A nanobody against a bacterial fumarylacetoacetase-like protein

A surface that mixes positive, negative and hydrophobic side chains poses an awkward chemical problem: a binder must cover the greasy parts without burying a charge that has no partner. The site considered here, on a bacterial fumarylacetoacetase-like C-terminal domain-containing protein, was such a surface, built mostly from loops and helices. All structures and outcomes below came from computational prediction, and real binding may differ.

The target sequence was: MAQWIRFDYQEKTAIGTLTGDAVSEYKGRLFDNPQPTGRSMPLADVQLKAPLVPHSIFALWNNFHERAQKEGQTLPNVPLYFMKPLTSVIGPGQTIYRPRGHHGRVIFEAELGIVVGSICREVSEEEAGKYIFGYTCVNDVTAIEFLFEDKAFQQWTRCKGFDTFTPLGPWITTEIDPDGLQIMALQGDEVRQDYPVSDMIFSPMKIVSLMSHYHTLSPGDLICCGTSVGARTMKPGTRIDIVIPGIGTLSNPFEDFPE

The starting nanobody (VHH) was: QVQLQESGGGLVQAGGSLRLSCAASGNTSGIVFSGWYRQAPGKERELVAGIDEDGITFYADSVKGRFTISRDNAKNTVYLQMNSLKPEDTAVYYCAVQKHWYALNPDDYAYWGQGTQVTVSS

Residues are numbered sequentially along each chain, not by an antibody scheme. Each mutant was made from, and compared with, the best design so far, called the template.

The first mutant carried D54G in the binder's CDR2, where Asp54 formed salt bridges with the target's Arg192 and Arg232. Relative to the template, the substitution was predicted to weaken the interaction. The mutant could not be placed on the target with confidence, so its contacts were unknown. Removing the carboxylate probably left those arginines without a partner.

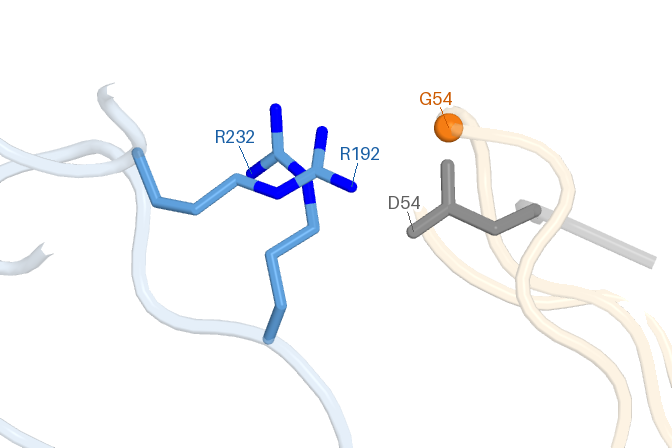
D54G beside the target's Arg192 and Arg232, with the old side chain gray, the new residue orange and target residues blue. Throughout, dashed lines are the polar contacts of just the one model drawn; a bond that most other predictions lack is treated as absent in the text.

Q98R altered CDR3, where Gln98 hydrogen-bonded to the target's Arg105. In this mutant, the binder's modelled hold on the target was weaker. No reliable binding geometry emerged, but replacing a neutral amide with a positive group next to an arginine plausibly turned attraction into repulsion.

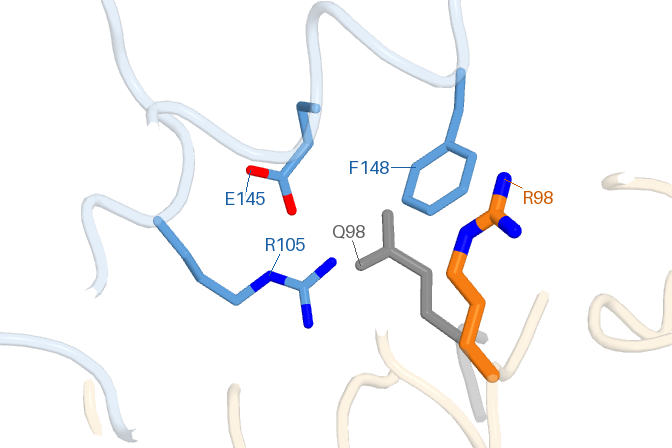
Q98R with the target's Arg105, Glu145 and Phe148.

H100R replaced a CDR3 histidine that rested against the target's Glu71. The predicted outlook for binding was positive, and this mutant became the template. Arg100 hydrogen-bonded to the backbone of Glu71. Elsewhere, the binder's Asp61 gained a hydrogen bond to the target's His103, and the binder's Tyr102 came against the target's Lys160. Arginine's long reach and hydrogen-bond donors probably suited the backbone carbonyl, although no salt bridge appeared.

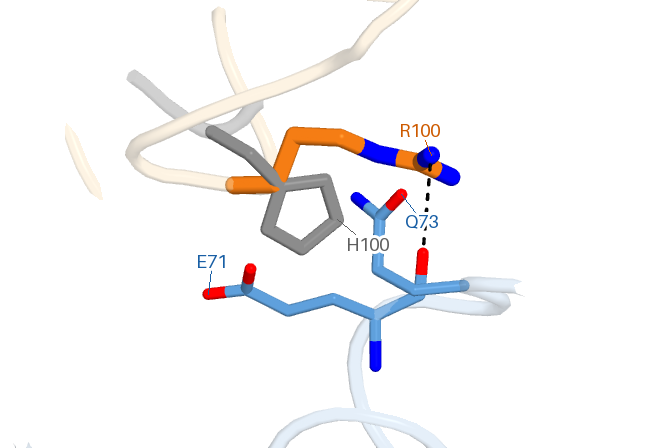
H100R with the target's Glu71 and Gln73.

Y102D changed a CDR3 tyrosine that nestled among the target's Trp61, Arg67, Glu109, Ile144, Leu147, Trp156 and Lys160. It hydrogen-bonded to Glu109 and Lys160, and through its backbone to Gln73. With this substitution, predicted affinity slipped. Asp102 only grazed the target's Glu71 and Gln73, and the binder shifted. Its Trp101 left the target's Arg105 and Ile107 and met Phe148, while its Asp61 lost the bond to His103. A short, charged side chain was probably ill suited to a partly hydrophobic pocket with glutamates nearby.

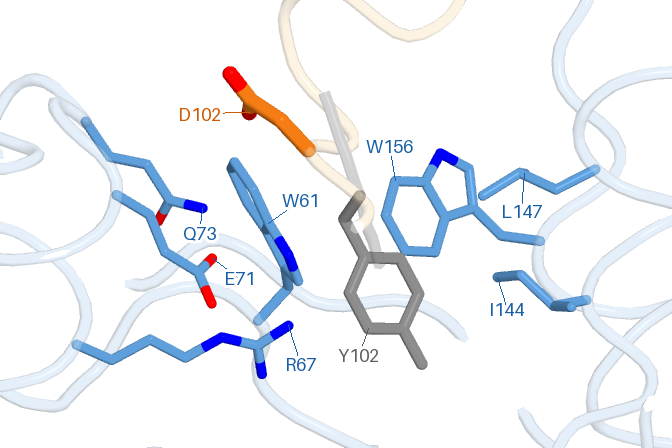
Y102D with the target's Trp61, Arg67, Glu71, Gln73, Ile144, Leu147 and Trp156.

F58R, in CDR2, replaced a ring that lay across the target's Gly104, Arg105 and Thr233. Compared with the template, the computed interaction was far weaker. The mutant had no trustworthy placement. It probably lost a flat packing surface while bringing positive charge close to Arg105.

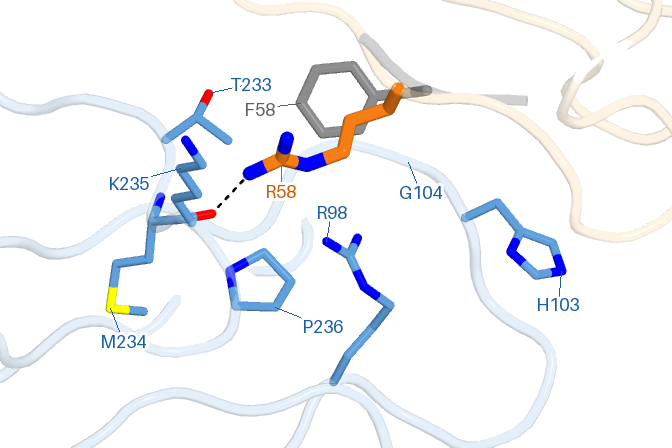
F58R with the target's Arg98, His103, Gly104, Thr233, Met234, Lys235 and Pro236.

Y102I put a branched hydrocarbon in place of the tyrosine in the pocket by the target's Trp61 and Trp156. The mutant's predicted hold was essentially unchanged, and the template was kept. Ile102 leaned on the target's Glu71 and retained the backbone bond to Gln73, but gave up the pocket. The binder also lost its hydrogen bonds from Asp61 and Arg100, and the contact of Trp101 with the target's Arg105. The contacts did not explain why this cost so little.

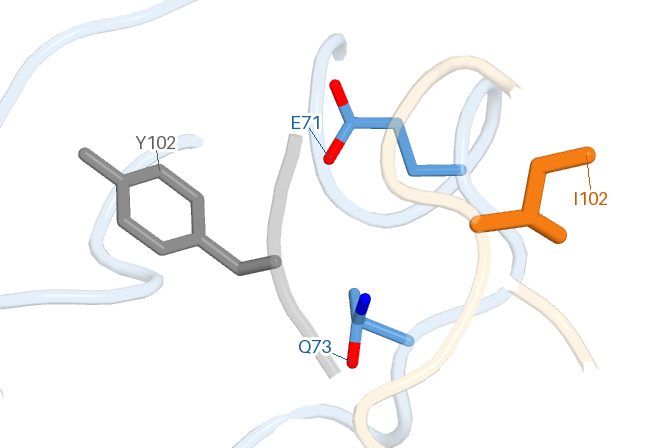
Y102I with the target's Glu71 and Gln73, the old binder laid onto the new pose.

D52Y exchanged a CDR2 aspartate that hydrogen-bonded to the target's Thr233. The modelled outlook for binding was strongly negative. No dependable complex was obtained. The bulky ring may have crowded a space suited to a small hydrogen-bond acceptor, though size and charge changed together.

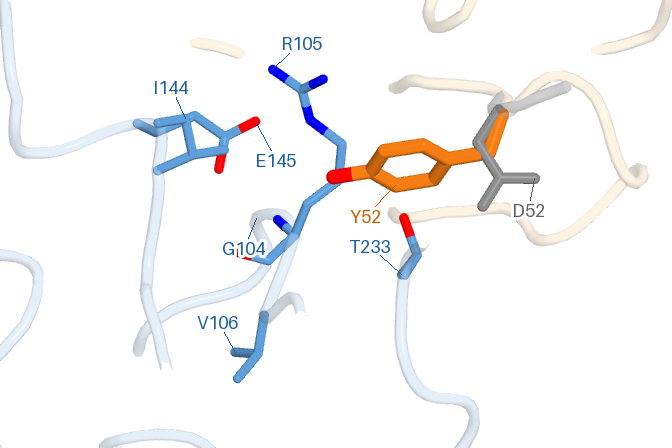
D52Y laid onto the earlier design's pose, with the target's Gly104, Arg105, Val106, Ile144, Glu145 and Thr233.

R100E reversed the charge of the binder residue that bonded to the backbone of the target's Glu71. Here the expected affinity fell. Glu100 formed a salt bridge with the target's Lys70, but the binder moved. Its Tyr37 gained a hydrogen bond to the target's Glu145, and its Leu47 met His103. Meanwhile its Asp52 and Asp61 lost their hydrogen bonds, Asp61 approached the like-charged target residue Glu259, and Trp101 came off the target's Arg105. The new salt bridge apparently did not repay the disruption elsewhere.

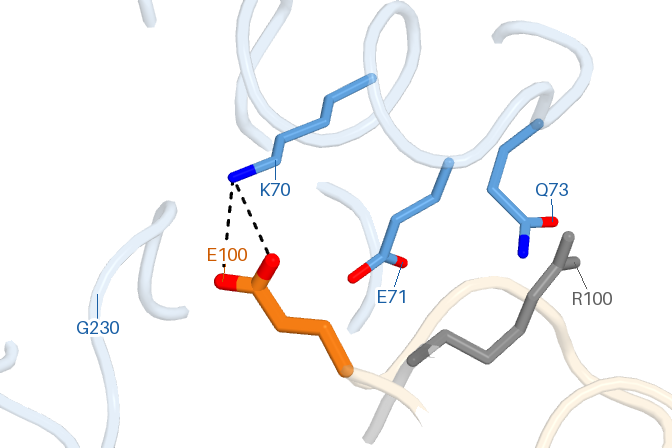
R100E with the target's Lys70, Glu71, Gln73 and Gly230.

F58W enlarged the aromatic side chain covering the target's Gly104, Arg105 and Thr233. Against the template, the interaction was predicted to be weaker. The mutant's position on the target was uncertain. Tryptophan fared less badly than arginine, suggesting that this spot preferred an uncharged ring but had limited room.

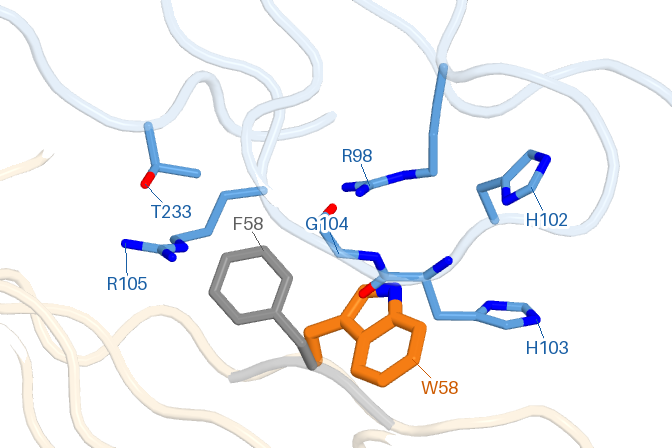
F58W laid onto the earlier design's pose, with the target's Arg98, His102, His103, Gly104, Arg105 and Thr233.

D54Y placed an aromatic residue where Asp54 paired with the target's Arg192 and Arg232. In this mutant, the computed hold was much weaker. No credible arrangement was found. Tyrosine can stack against arginine, but here that possibility seemed a poor exchange for negative charge.

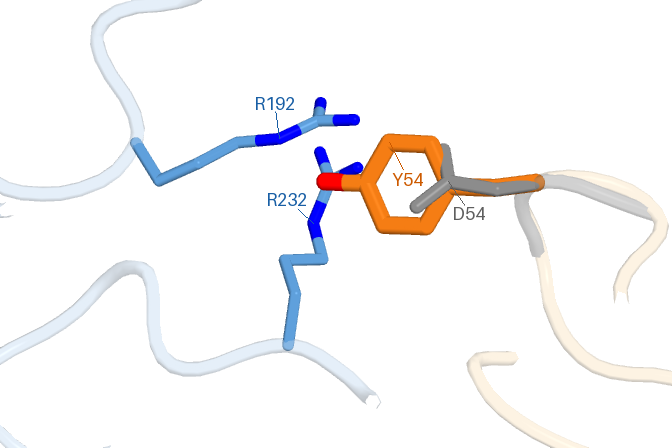
D54Y laid onto the earlier design's pose, with the target's Arg192 and Arg232.

D54H offered the same target arginines a smaller, polar ring in place of the aspartate. The predicted binding outlook was sharply negative, and the contacts again could not be established. Glycine, tyrosine and histidine all lacked the carboxylate, the likeliest shared cause. The rings did worse than glycine, perhaps because they also crowded the arginines.

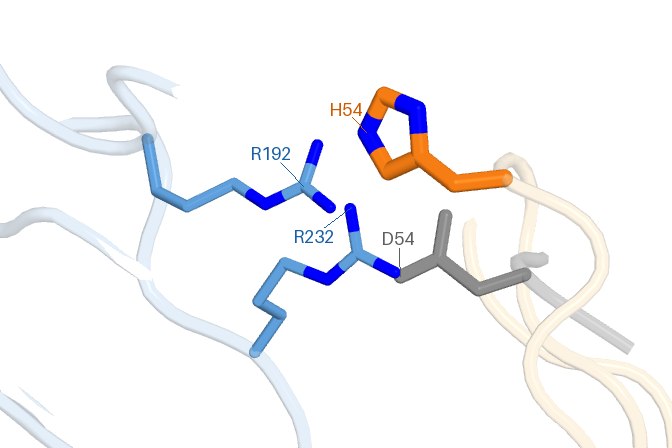
D54H with the target's Arg192 and Arg232.

L104V shortened a CDR3 leucine that touched the target's Trp61 and made a backbone hydrogen bond to Gln154. With valine there, predicted affinity was preserved, and the template stayed. Val104 kept the same interactions, suggesting that a smaller hydrophobic side chain sufficed.

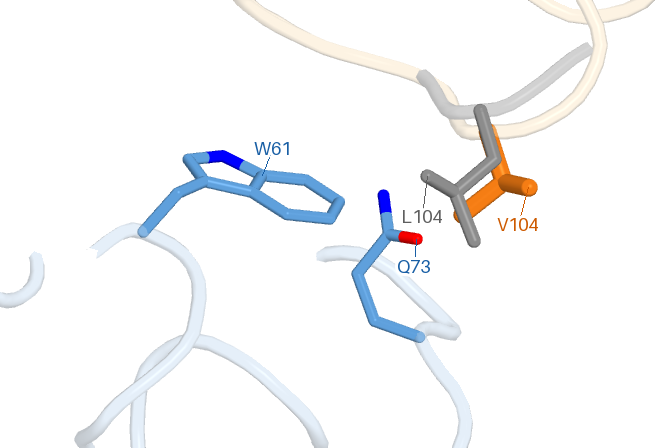
L104V with the target's Trp61 and Gln73.

Y102F removed the hydroxyl from the tyrosine that hydrogen-bonded to the target's Glu109 and Lys160. Relative to the template, the modelled interaction was neither stronger nor weaker, so the substitution was not adopted. Phe102 lay against the target's Arg67 and Glu71, away from the tryptophans, and kept the backbone bond to Gln73. The binder's Asp61 lost its bond to His103. Taken with the isoleucine and aspartate mutants, this suggested that an uncharged, fairly large side chain mattered more than the hydroxyl or deep burial.

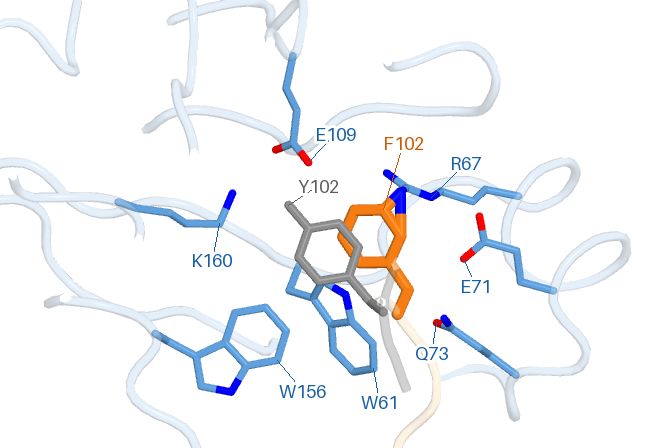
Y102F with the target's Trp61, Arg67, Glu71, Gln73, Glu109, Trp156 and Lys160.

I56Q changed a CDR2 isoleucine that only brushed the target's Thr233 and Lys235. The mutant's predicted hold was stronger, and it became the template. Gln56 hydrogen-bonded to the backbone of the target's Met234 and settled against Lys235, although the binder's Pro106 lost contact with the target's Phe148. A flexible amide probably made better use of this polar loop than a hydrocarbon could.

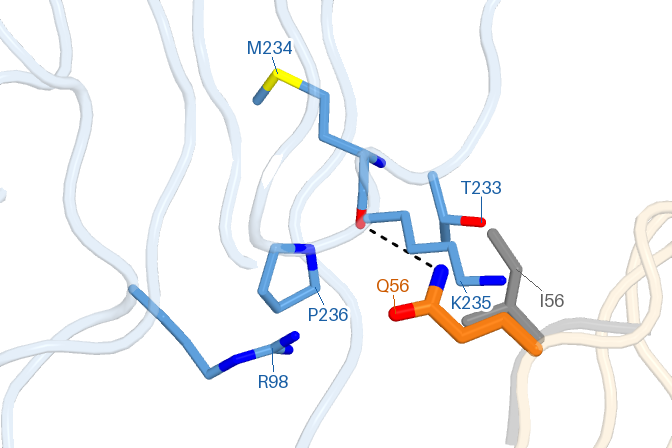
I56Q with the target's Arg98, Thr233, Met234, Lys235 and Pro236.

V32I lengthened a CDR1 valine that had no consistent contact with the target. The computed outlook for binding was positive, and the substitution was carried forward. Ile32 made no lasting contact either, and the only addition was the binder's Arg45 nearing the like-charged Lys151 of the target. The contacts did not account for the gain.

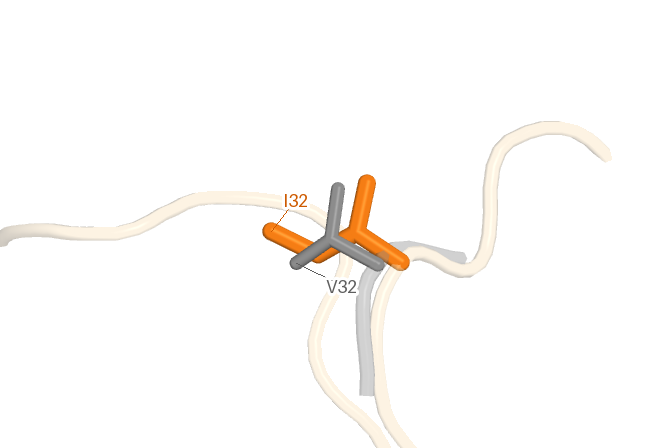
V32I, with no target residue close enough to be drawn.

That mutant, combining H100R, I56Q and V32I, was the best design overall. It was predicted to bind far better than the starting nanobody, with moderate confidence in the interface. In this complex, Gln56 hydrogen-bonded to the target's Thr233.

The final sequence was: QVQLQESGGGLVQAGGSLRLSCAASGNTSGIIFSGWYRQAPGKERELVAGIDEDGQTFYADSVKGRFTISRDNAKNTVYLQMNSLKPEDTAVYYCAVQKRWYALNPDDYAYWGQGTQVTVSS

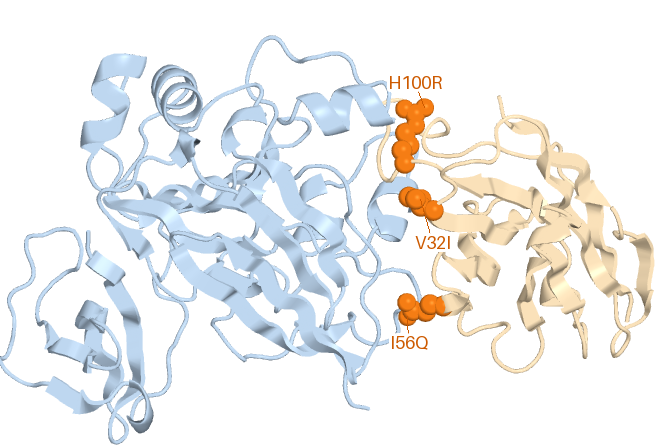
The whole final complex, with the target pale blue, the binder pale orange and side chains that differ from the start as orange spheres.

For this target, the predictions favored a binder whose CDR2 supplied aspartate at 54 for the target's Arg192 and Arg232, a small acceptor at 52 for Thr233, phenylalanine at 58 over Gly104 and Arg105, and an amide at 56 beside Thr233 to Lys235. In CDR3 they favored neutral glutamine at 98 facing the target's Arg105 and arginine at 100 reaching the backbone of Glu71. Binder position 102 accepted tyrosine, phenylalanine or isoleucine, and 104 leucine or valine, while isoleucine was preferred at 32 for reasons unclear. The binder's Trp101 against the target's Ile107 and Ala231, and its Asp107 paired with Lys151, also contributed contacts but were never varied. The predictions argued against losing the charge at 54, adding bulk at 52 or 58, placing positive charge at 58 or 98, and putting an acid at 100 or 102.